# Nanobody substitutions at a helical site on a histidine kinase

The site on this gammaproteobacterial histidine kinase poses a problem of mixed chemistry. Its helices and an adjoining loop present aliphatic and aromatic side chains alongside hydroxyls and charges of both signs. A binder has to cover the nonpolar surface while leaving each polar group either a partner or access to water.

Target sequence, possibly a single domain of the kinase: MNQPLPQRPENTDGPAVVDSPLTDAECQARKAEFLAMLSHELRTPLSVIKLYVEAIQDGMYDNQDLAFARLDAKFQEFEHLMDELLQRGKE

Starting nanobody (VHH): QVQLQESGGGLVQAGGSLRLSCAASGSGVSIVVADWDRQAPGKQRELVATIIGDRYIYYADSVKGRFTISRDNAKNTVYLQMNSLKPEDTAVYYCNAEIETSSGGLDPYWGQGTQVTVSS

Folding the sequences together gives this model.
Amino acid sequence: MNQPLPQRPENTDGPAVVDSPLTDAECQARKAEFLAMLSHELRTPLSVIKLYVEAIQDGMYDNQDLAFARLDAKFQEFEHLMDELLQRGKE
Amino acid sequence: QVQLQESGGGLVQAGGSLRLSCAASGSGVSIVVADWDRQAPGKQRELVATIIGDRYIYYADSVKGRFTISRDNAKNTVYLQMNSLKPEDTAVYYCNAEIETSSGGLDPYWGQGTQVTVSS
Repeated sequence: MNQPLPQRPENTDGPAVVDSPLTDAECQARKAEFLAMLSHELRTPLSVIKLYVEAIQDGMYDNQDLAFARLDAKFQEFEHLMDELLQRGKE
Repeated sequence: QVQLQESGGGLVQAGGSLRLSCAASGSGVSIVVADWDRQAPGKQRELVATIIGDRYIYYADSVKGRFTISRDNAKNTVYLQMNSLKPEDTAVYYCNAEIETSSGGLDPYWGQGTQVTVSS
């Protein structure tokens, strides 16, 4: 089985590591970036869903059954986005 | 048949303005919801603005204060006025709409996209 060769030397007091491992500060910064991105990505579709609800409540749609079908489609898009974002978090 | 057609894209200097149009063709159609999305090379498609009816409006934070979505019901057309353009606004812009037809349907439609390029 071939593994990629290290591209840079490691320099730690412990065992040598290919490319220096992330420090605790670097790891926490990456987690904070992921959480900020997740919050932003989910806030957008939720804001749009709120607009749909307000429009339906105000009677903007002639056919309520069709309006709720469109709202359900927006919830399905939100669920798909959540699944995609959670998959990125497993990296 | 109902079709959406975007227009108004092009090349513009940073700080400039463009107005995108999205026209629905067909007899007896009415746009109920319209979105503008954009996709830059190598990036995911993102929502820019939404209008529902004539007054329920959302803007992405990155464009608030610079972009305005509006509509002209007589022309079945939705507009995106883009002011104070920046190089990071460079993308293909897509119009999406939910359109009510005379038969009583309410269905989604997508445009082909129009290129906007903002040079520094």

Numbering runs sequentially along each chain and follows no antibody scheme. All structures and binding outcomes here are computed, not measured.

In the starting model, the binder's CDR2 lies along the target from T44 to M60, CDR1 meets target Y52 and Y61, and CDR3 reaches target Y52, Y61, L66 and R70. Each trial alters the template, meaning the best binder so far, and is judged against it.

## Trial 1: G104L

G104L is predicted to be a heavy loser for binding. The CDR3 glycine only grazes target L66, and the leucine variant cannot be placed reliably. The loop may need glycine's small size or backbone freedom here. The starting design remains the template.

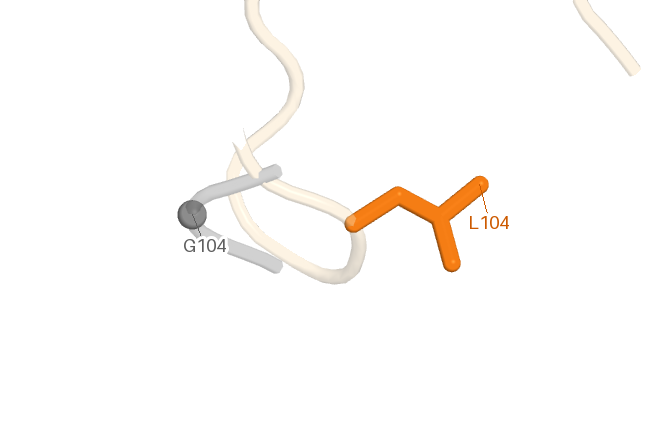
G104L laid onto the template's pose, with the old residue gray and the new one orange; target residues, blue in close-ups, are too distant to be drawn here. The close-ups each come from a single predicted structure, whose polar contacts are dashed; some don't hold up in repeat predictions, and the text doesn't count them.

## Trial 2: E98D and P108Q

With E98D and P108Q introduced, predicted affinity falls. Binder E98 hydrogen-bonds to target Y52, forms a salt bridge with target R70 and lies against both, while binder P108 also rests on that arginine. The variant has no dependable pose. Aspartate keeps the charge with less reach, and glutamine lacks proline's rigid ring, but neither can be blamed separately.

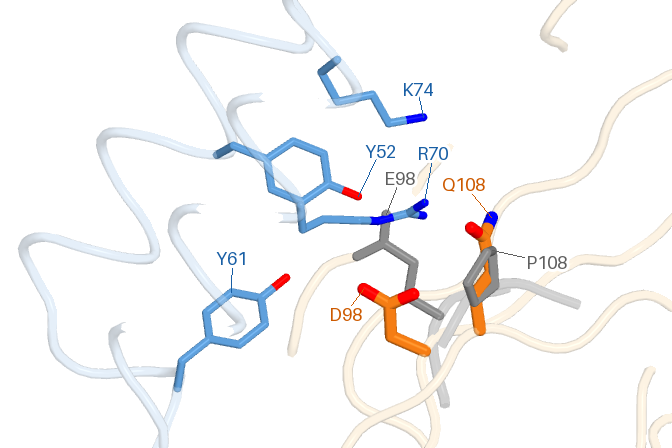
E98D and P108Q with target Y52, Y61, R70 and K74.

## Trial 3: L106I

With L106I, the modelled complex seems more loosely bound. Binder L106 nestles among target Y61, L66 and R70, whereas the isoleucine's contacts are uncertain. Isoleucine is similarly hydrophobic but branches nearer the backbone, which suggests that shape matters here.

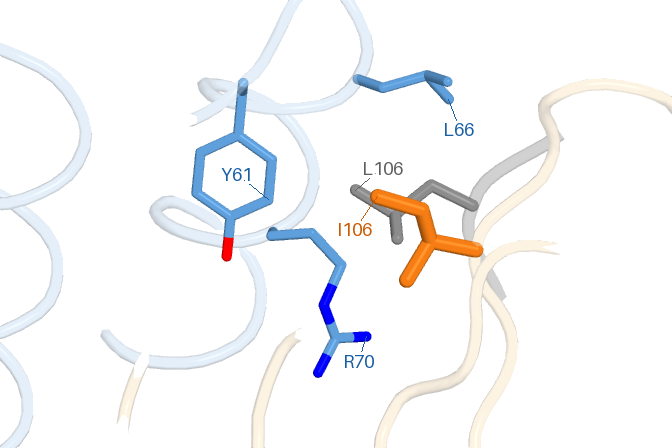
L106I with target Y61, L66 and R70.

## Trial 4: E98P

The computed consequence of E98P is a loss of binding. Proline cannot reproduce the glutamate's hydrogen bond to target Y52 or its salt bridge to target R70, and it constrains the backbone. Either effect could contribute, though no trustworthy pose is available to check.

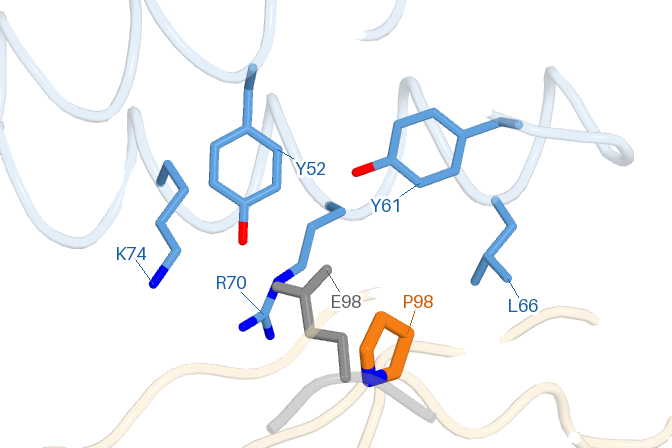
E98P with target Y52, Y61, L66, R70 and K74.

## Trial 5: P108D

P108D counts as a large predicted setback. The proline leans on target R70, so an aspartate might seem a natural partner, yet the variant finds no convincing placement. The ring's surface or its hold on CDR3 probably offers more than an added negative charge does.

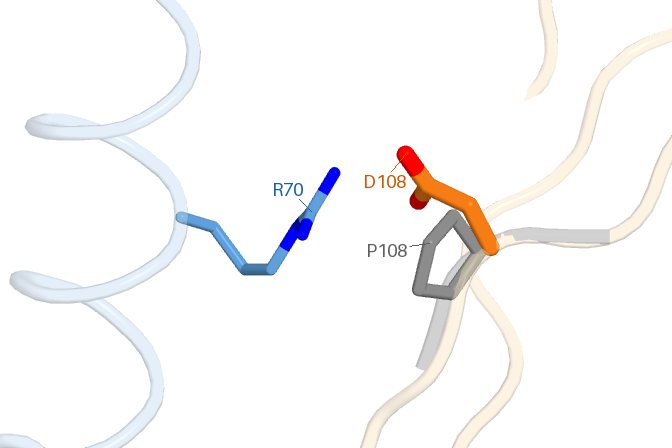
P108D laid onto the template's pose, beside target R70.

## Trial 6: V33I

Once V33I is in place, expected affinity drops. This CDR1 valine sits against target Y52. Isoleucine adds just one carbon, so room near the aromatic ring may be limited, but the variant's pose is too uncertain to demonstrate crowding.

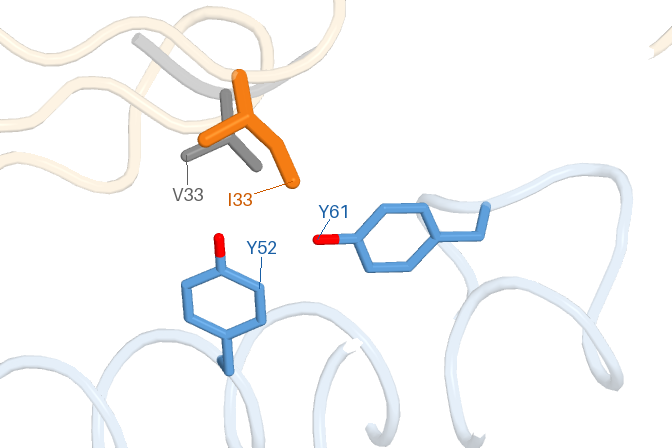
V33I with target Y52 and Y61.

## Trial 7: E98L

With E98L, the predicted complex looks far looser. Leucine could offer nonpolar surface to target Y52 and R70, but it cannot replace the glutamate's polar bonds to them. No clear binding mode emerges, consistent with a need for the carboxylate.

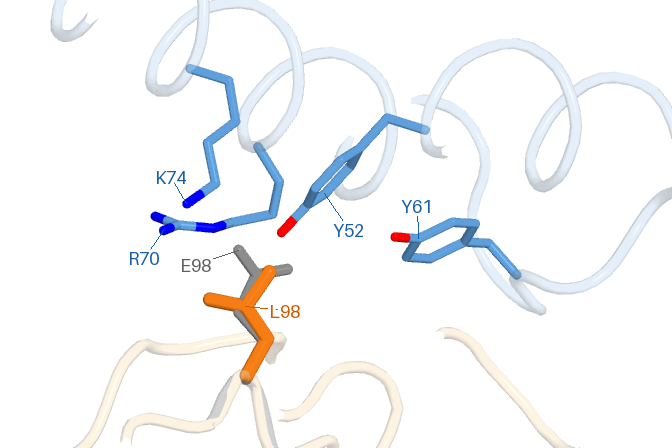
E98L laid onto the template's pose, with target Y52, Y61, R70 and K74.

## Trial 8: L106W

L106W brings a loss in predicted binding. The indole is much bulkier than the leucine lodged among target Y61, L66 and R70, and its placement is unresolved. Together with L106I, this suggests that hydrophobicity alone does not satisfy the position. The template is still the starting design.

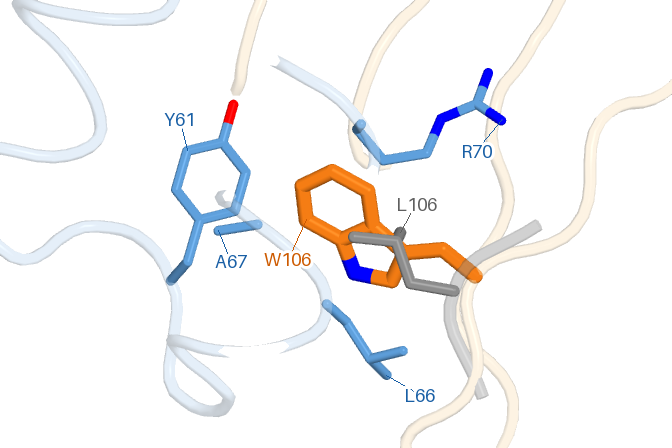
L106W with target Y61, L66, A67 and R70.

## Trial 9: V33T and Y58H

V33T with Y58H is a predicted winner for binding. Where binder V33 presses on target Y52, threonine only brushes target Y52 and Y61. Binder Y58 hydrogen-bonds to target T44 and lies against T44 and S47, whereas the smaller histidine lightly touches target T44, S47, V48 and L51.

Both positions thus make lighter contact, but binder I52 now reaches target M60 and binder Y56 gains target L51. The pair may let CDR2 settle more closely onto the nonpolar surface, although neither substitution can take the credit alone. Both enter the template.

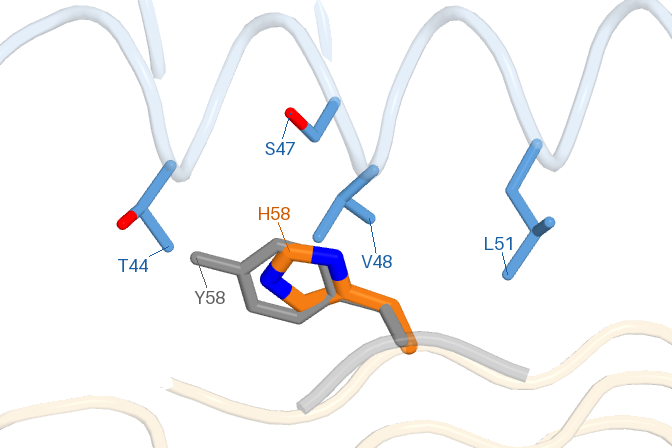
Y58H with target T44, S47, V48 and L51.

## Trial 10: I57Y and E98S

With I57Y and E98S introduced, computed affinity falls steeply. Binder I57 only skims target L51, while binder E98 bonds to target Y52 and R70. The variant cannot be positioned with confidence. Serine's inability to form the salt bridge is a plausible cause, but the bulky tyrosine may also contribute.

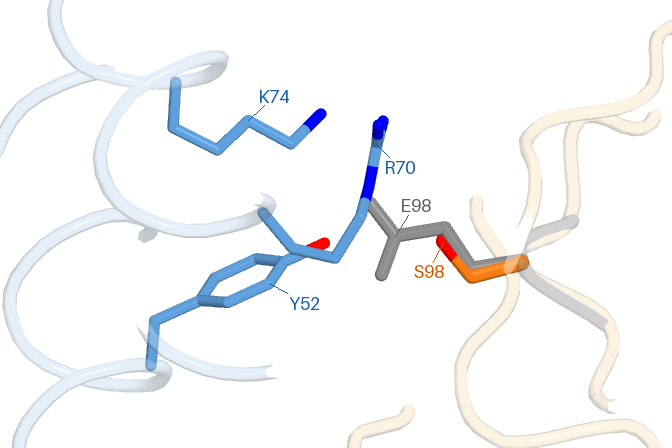
E98S laid onto the template's pose, with target Y52, R70 and K74.

## Trial 11: I52L and G105P

With I52L and G105P, the modelled complex seems much more weakly held. Leucine keeps the isoleucine's contacts with target L51, Y52 and M60. Proline loses the glycine's faint touch on target L66 and finds no consistent partner.

Packing also disappears between binder V32 and target Y61, binder E98 and target Y52, and binder P108 and target R70. A CDR3 reshaped by proline could explain this, though the leucine is not ruled out. Neither substitution is kept.

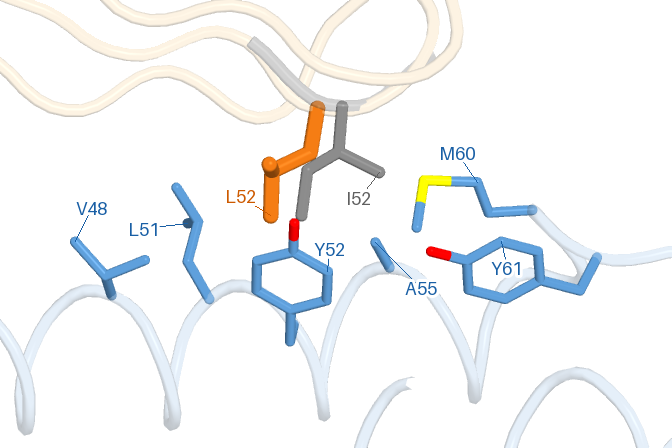
I52L with target V48, L51, Y52, A55, M60 and Y61.

## Trial 12: L106T

The predicted consequence of L106T is a large loss of binding. Threonine is shorter and more polar than leucine, and probably cannot fill the space among target Y61, L66 and R70. Its actual contacts remain undetermined.

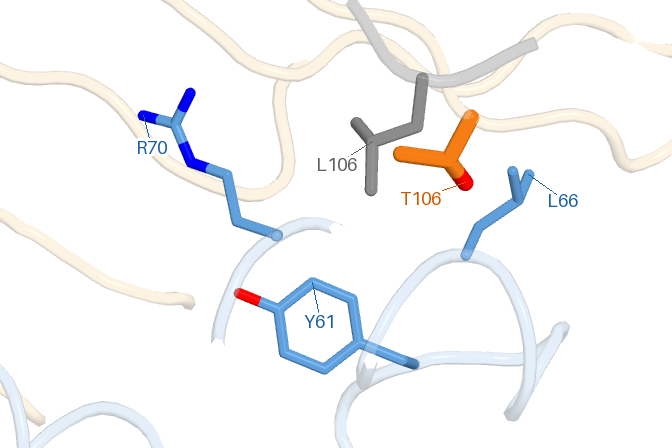
L106T with target Y61, L66 and R70.

## Trial 13: G53Y

G53Y is a predicted winner by a wide margin. The CDR2 glycine hardly reaches target M60, but tyrosine lies against target M60 and Y61 and hydrogen-bonds to the M60 backbone. Binder H58 also firms up against target S47, while binder I52 gives up its contact with target M60.

The gain plausibly comes from matching both features of the target loop: a ring covers its nonpolar side chains, and a polar bond engages its backbone. G53Y joins V33T and Y58H in the template.

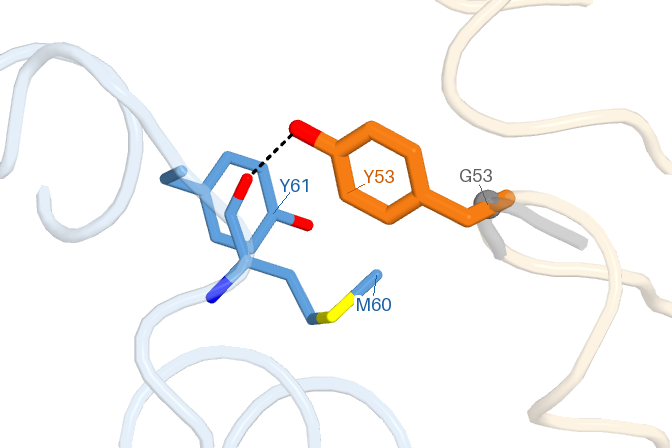
G53Y with target M60 and Y61.

## Trial 14: Y56L and P108K

After Y56L and P108K, expected affinity drops sharply. Binder Y56 spans target L51, E54, A55, D58 and M60 and hydrogen-bonds to D58, which a leucine side chain cannot do. Lysine replaces proline with a positive charge near target R70. Either could hurt, and the variant yields no reliable pose.

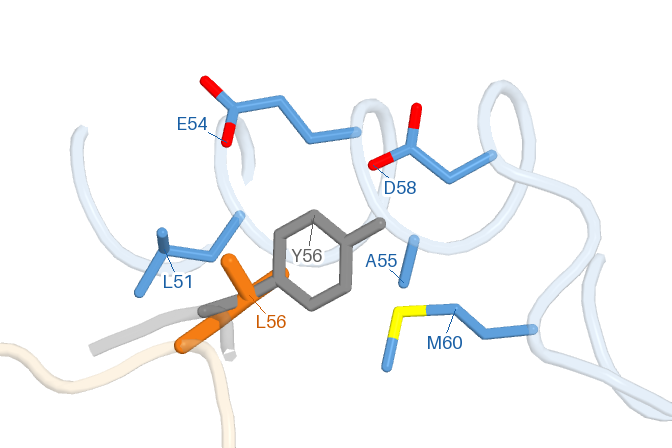
Y56L with target L51, E54, A55, D58 and M60.

## Trial 15: E98A and P108D

With E98A and P108D, the computed complex appears far less tightly bound. Alanine removes the carboxylate that engages target Y52 and R70, and aspartate removes the ring resting on that arginine. The new contacts are uncertain, but moving the negative charge to binder position 108 apparently does not compensate.

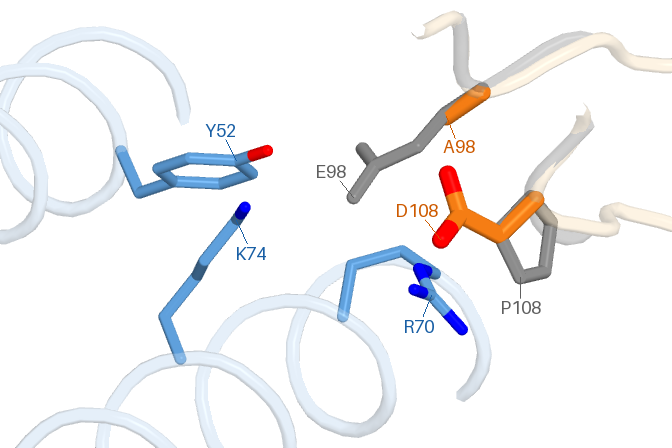
E98A and P108D laid onto the template's pose, with target Y52, R70 and K74.

## Trial 16: E98L

E98L on the current template means a large loss in predicted binding. As in trial 7, leucine cannot make the polar bonds to target Y52 and R70, and no settled pose results. The added contacts of binder Y53 do not seem to make the glutamate dispensable.

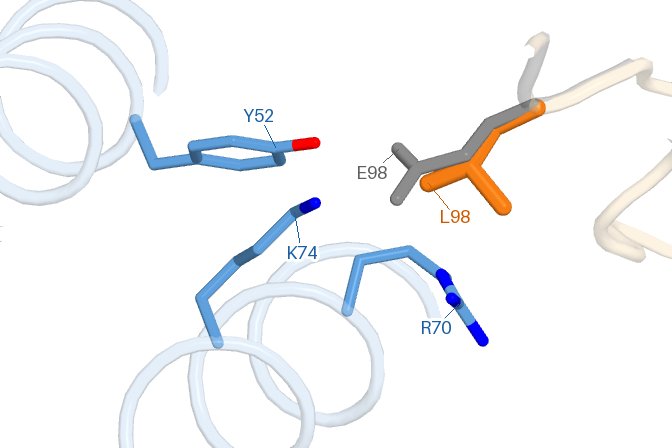
E98L laid onto the template's pose, with target Y52, R70 and K74.

## Trial 17: E98D and P108G

E98D with P108G is predicted to lose heavily. Aspartate retains the hydrogen bond to target Y52 and both the salt bridge and packing with target R70, but no longer lies against the tyrosine. Glycine scarcely reaches the arginine on which proline rests.

Elsewhere, binder T33 gains contact with target Y52, and binder L47 and T50 with target V48. These contacts do not explain so large a loss, although a more flexible CDR3 might contribute.

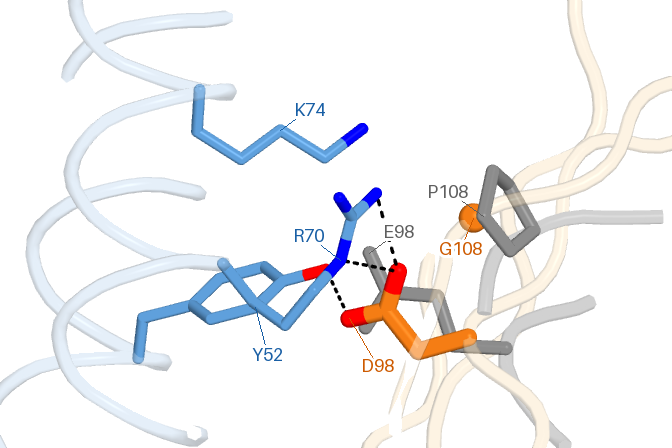
E98D and P108G with target Y52, R70 and K74.

## Trial 18: Y56P

With Y56P introduced, modelled affinity plunges. Proline lacks both the tyrosine's broad surface against target L51, E54, A55 and M60 and its hydroxyl for bonding to target D58. It may also distort CDR2, but the variant's placement is too doubtful to tell. The template stands.

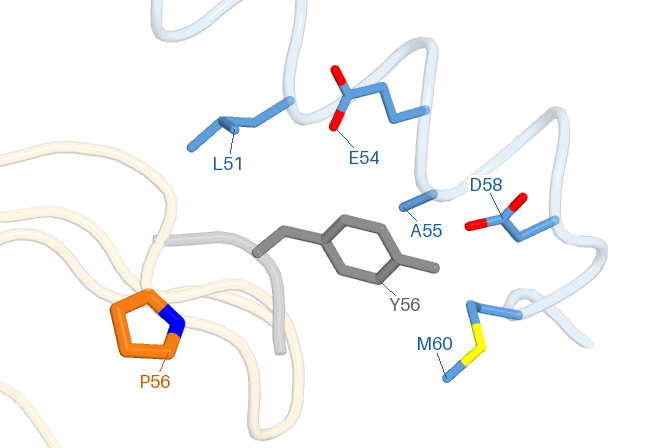
Y56P laid onto the template's pose, with target L51, E54, A55, D58 and M60.

## The best design and what the predictions favor

The best design carries V33T, G53Y and Y58H. It has a confidently modelled interface and is predicted to bind far better than the start.

Final sequence: QVQLQESGGGLVQAGGSLRLSCAASGSGVSIVTADWDRQAPGKQRELVATIIYDRYIHYADSVKGRFTISRDNAKNTVYLQMNSLKPEDTAVYYCNAEIETSSGGLDPYWGQGTQVTVSS

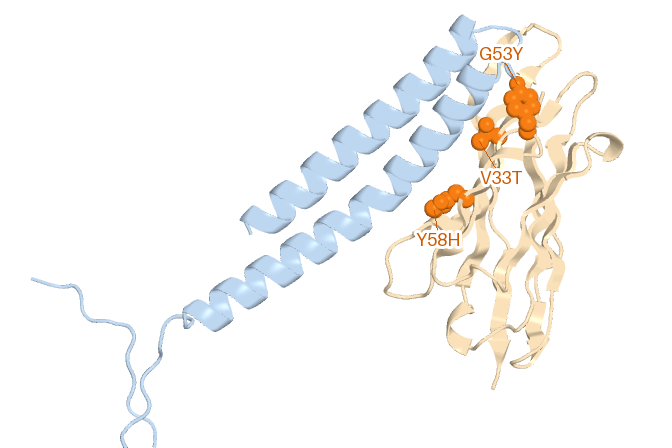
The whole final complex, with the target pale blue, the binder pale orange and side chains that differ from the start as orange spheres.

In CDR2, the predictions favor aromatic side chains that can also hydrogen-bond: binder Y53 against target M60 and Y61, and binder Y56 along the helix at target D58. Binder I52 supplies nonpolar contact with target L51 and Y52. Binder T33 and H58 are supported only as a pair.

In CDR3, they favor glutamate at 98 to link target Y52 and R70, leucine at 106 to fit among target Y61, L66 and R70, and proline at 108 against that same arginine. Binder V32, L47 and R55 also meet target Y61, T44 and D58 respectively, the last through a salt bridge. Those positions are untested, as is binder E100, whose negative charge remains close to target D62.

The predictions argue against replacing binder E98, L106 or P108, removing the tyrosine at 56, and enlarging position 33 to isoleucine. They also disfavor bulk at binder G104 and, less certainly, proline at G105.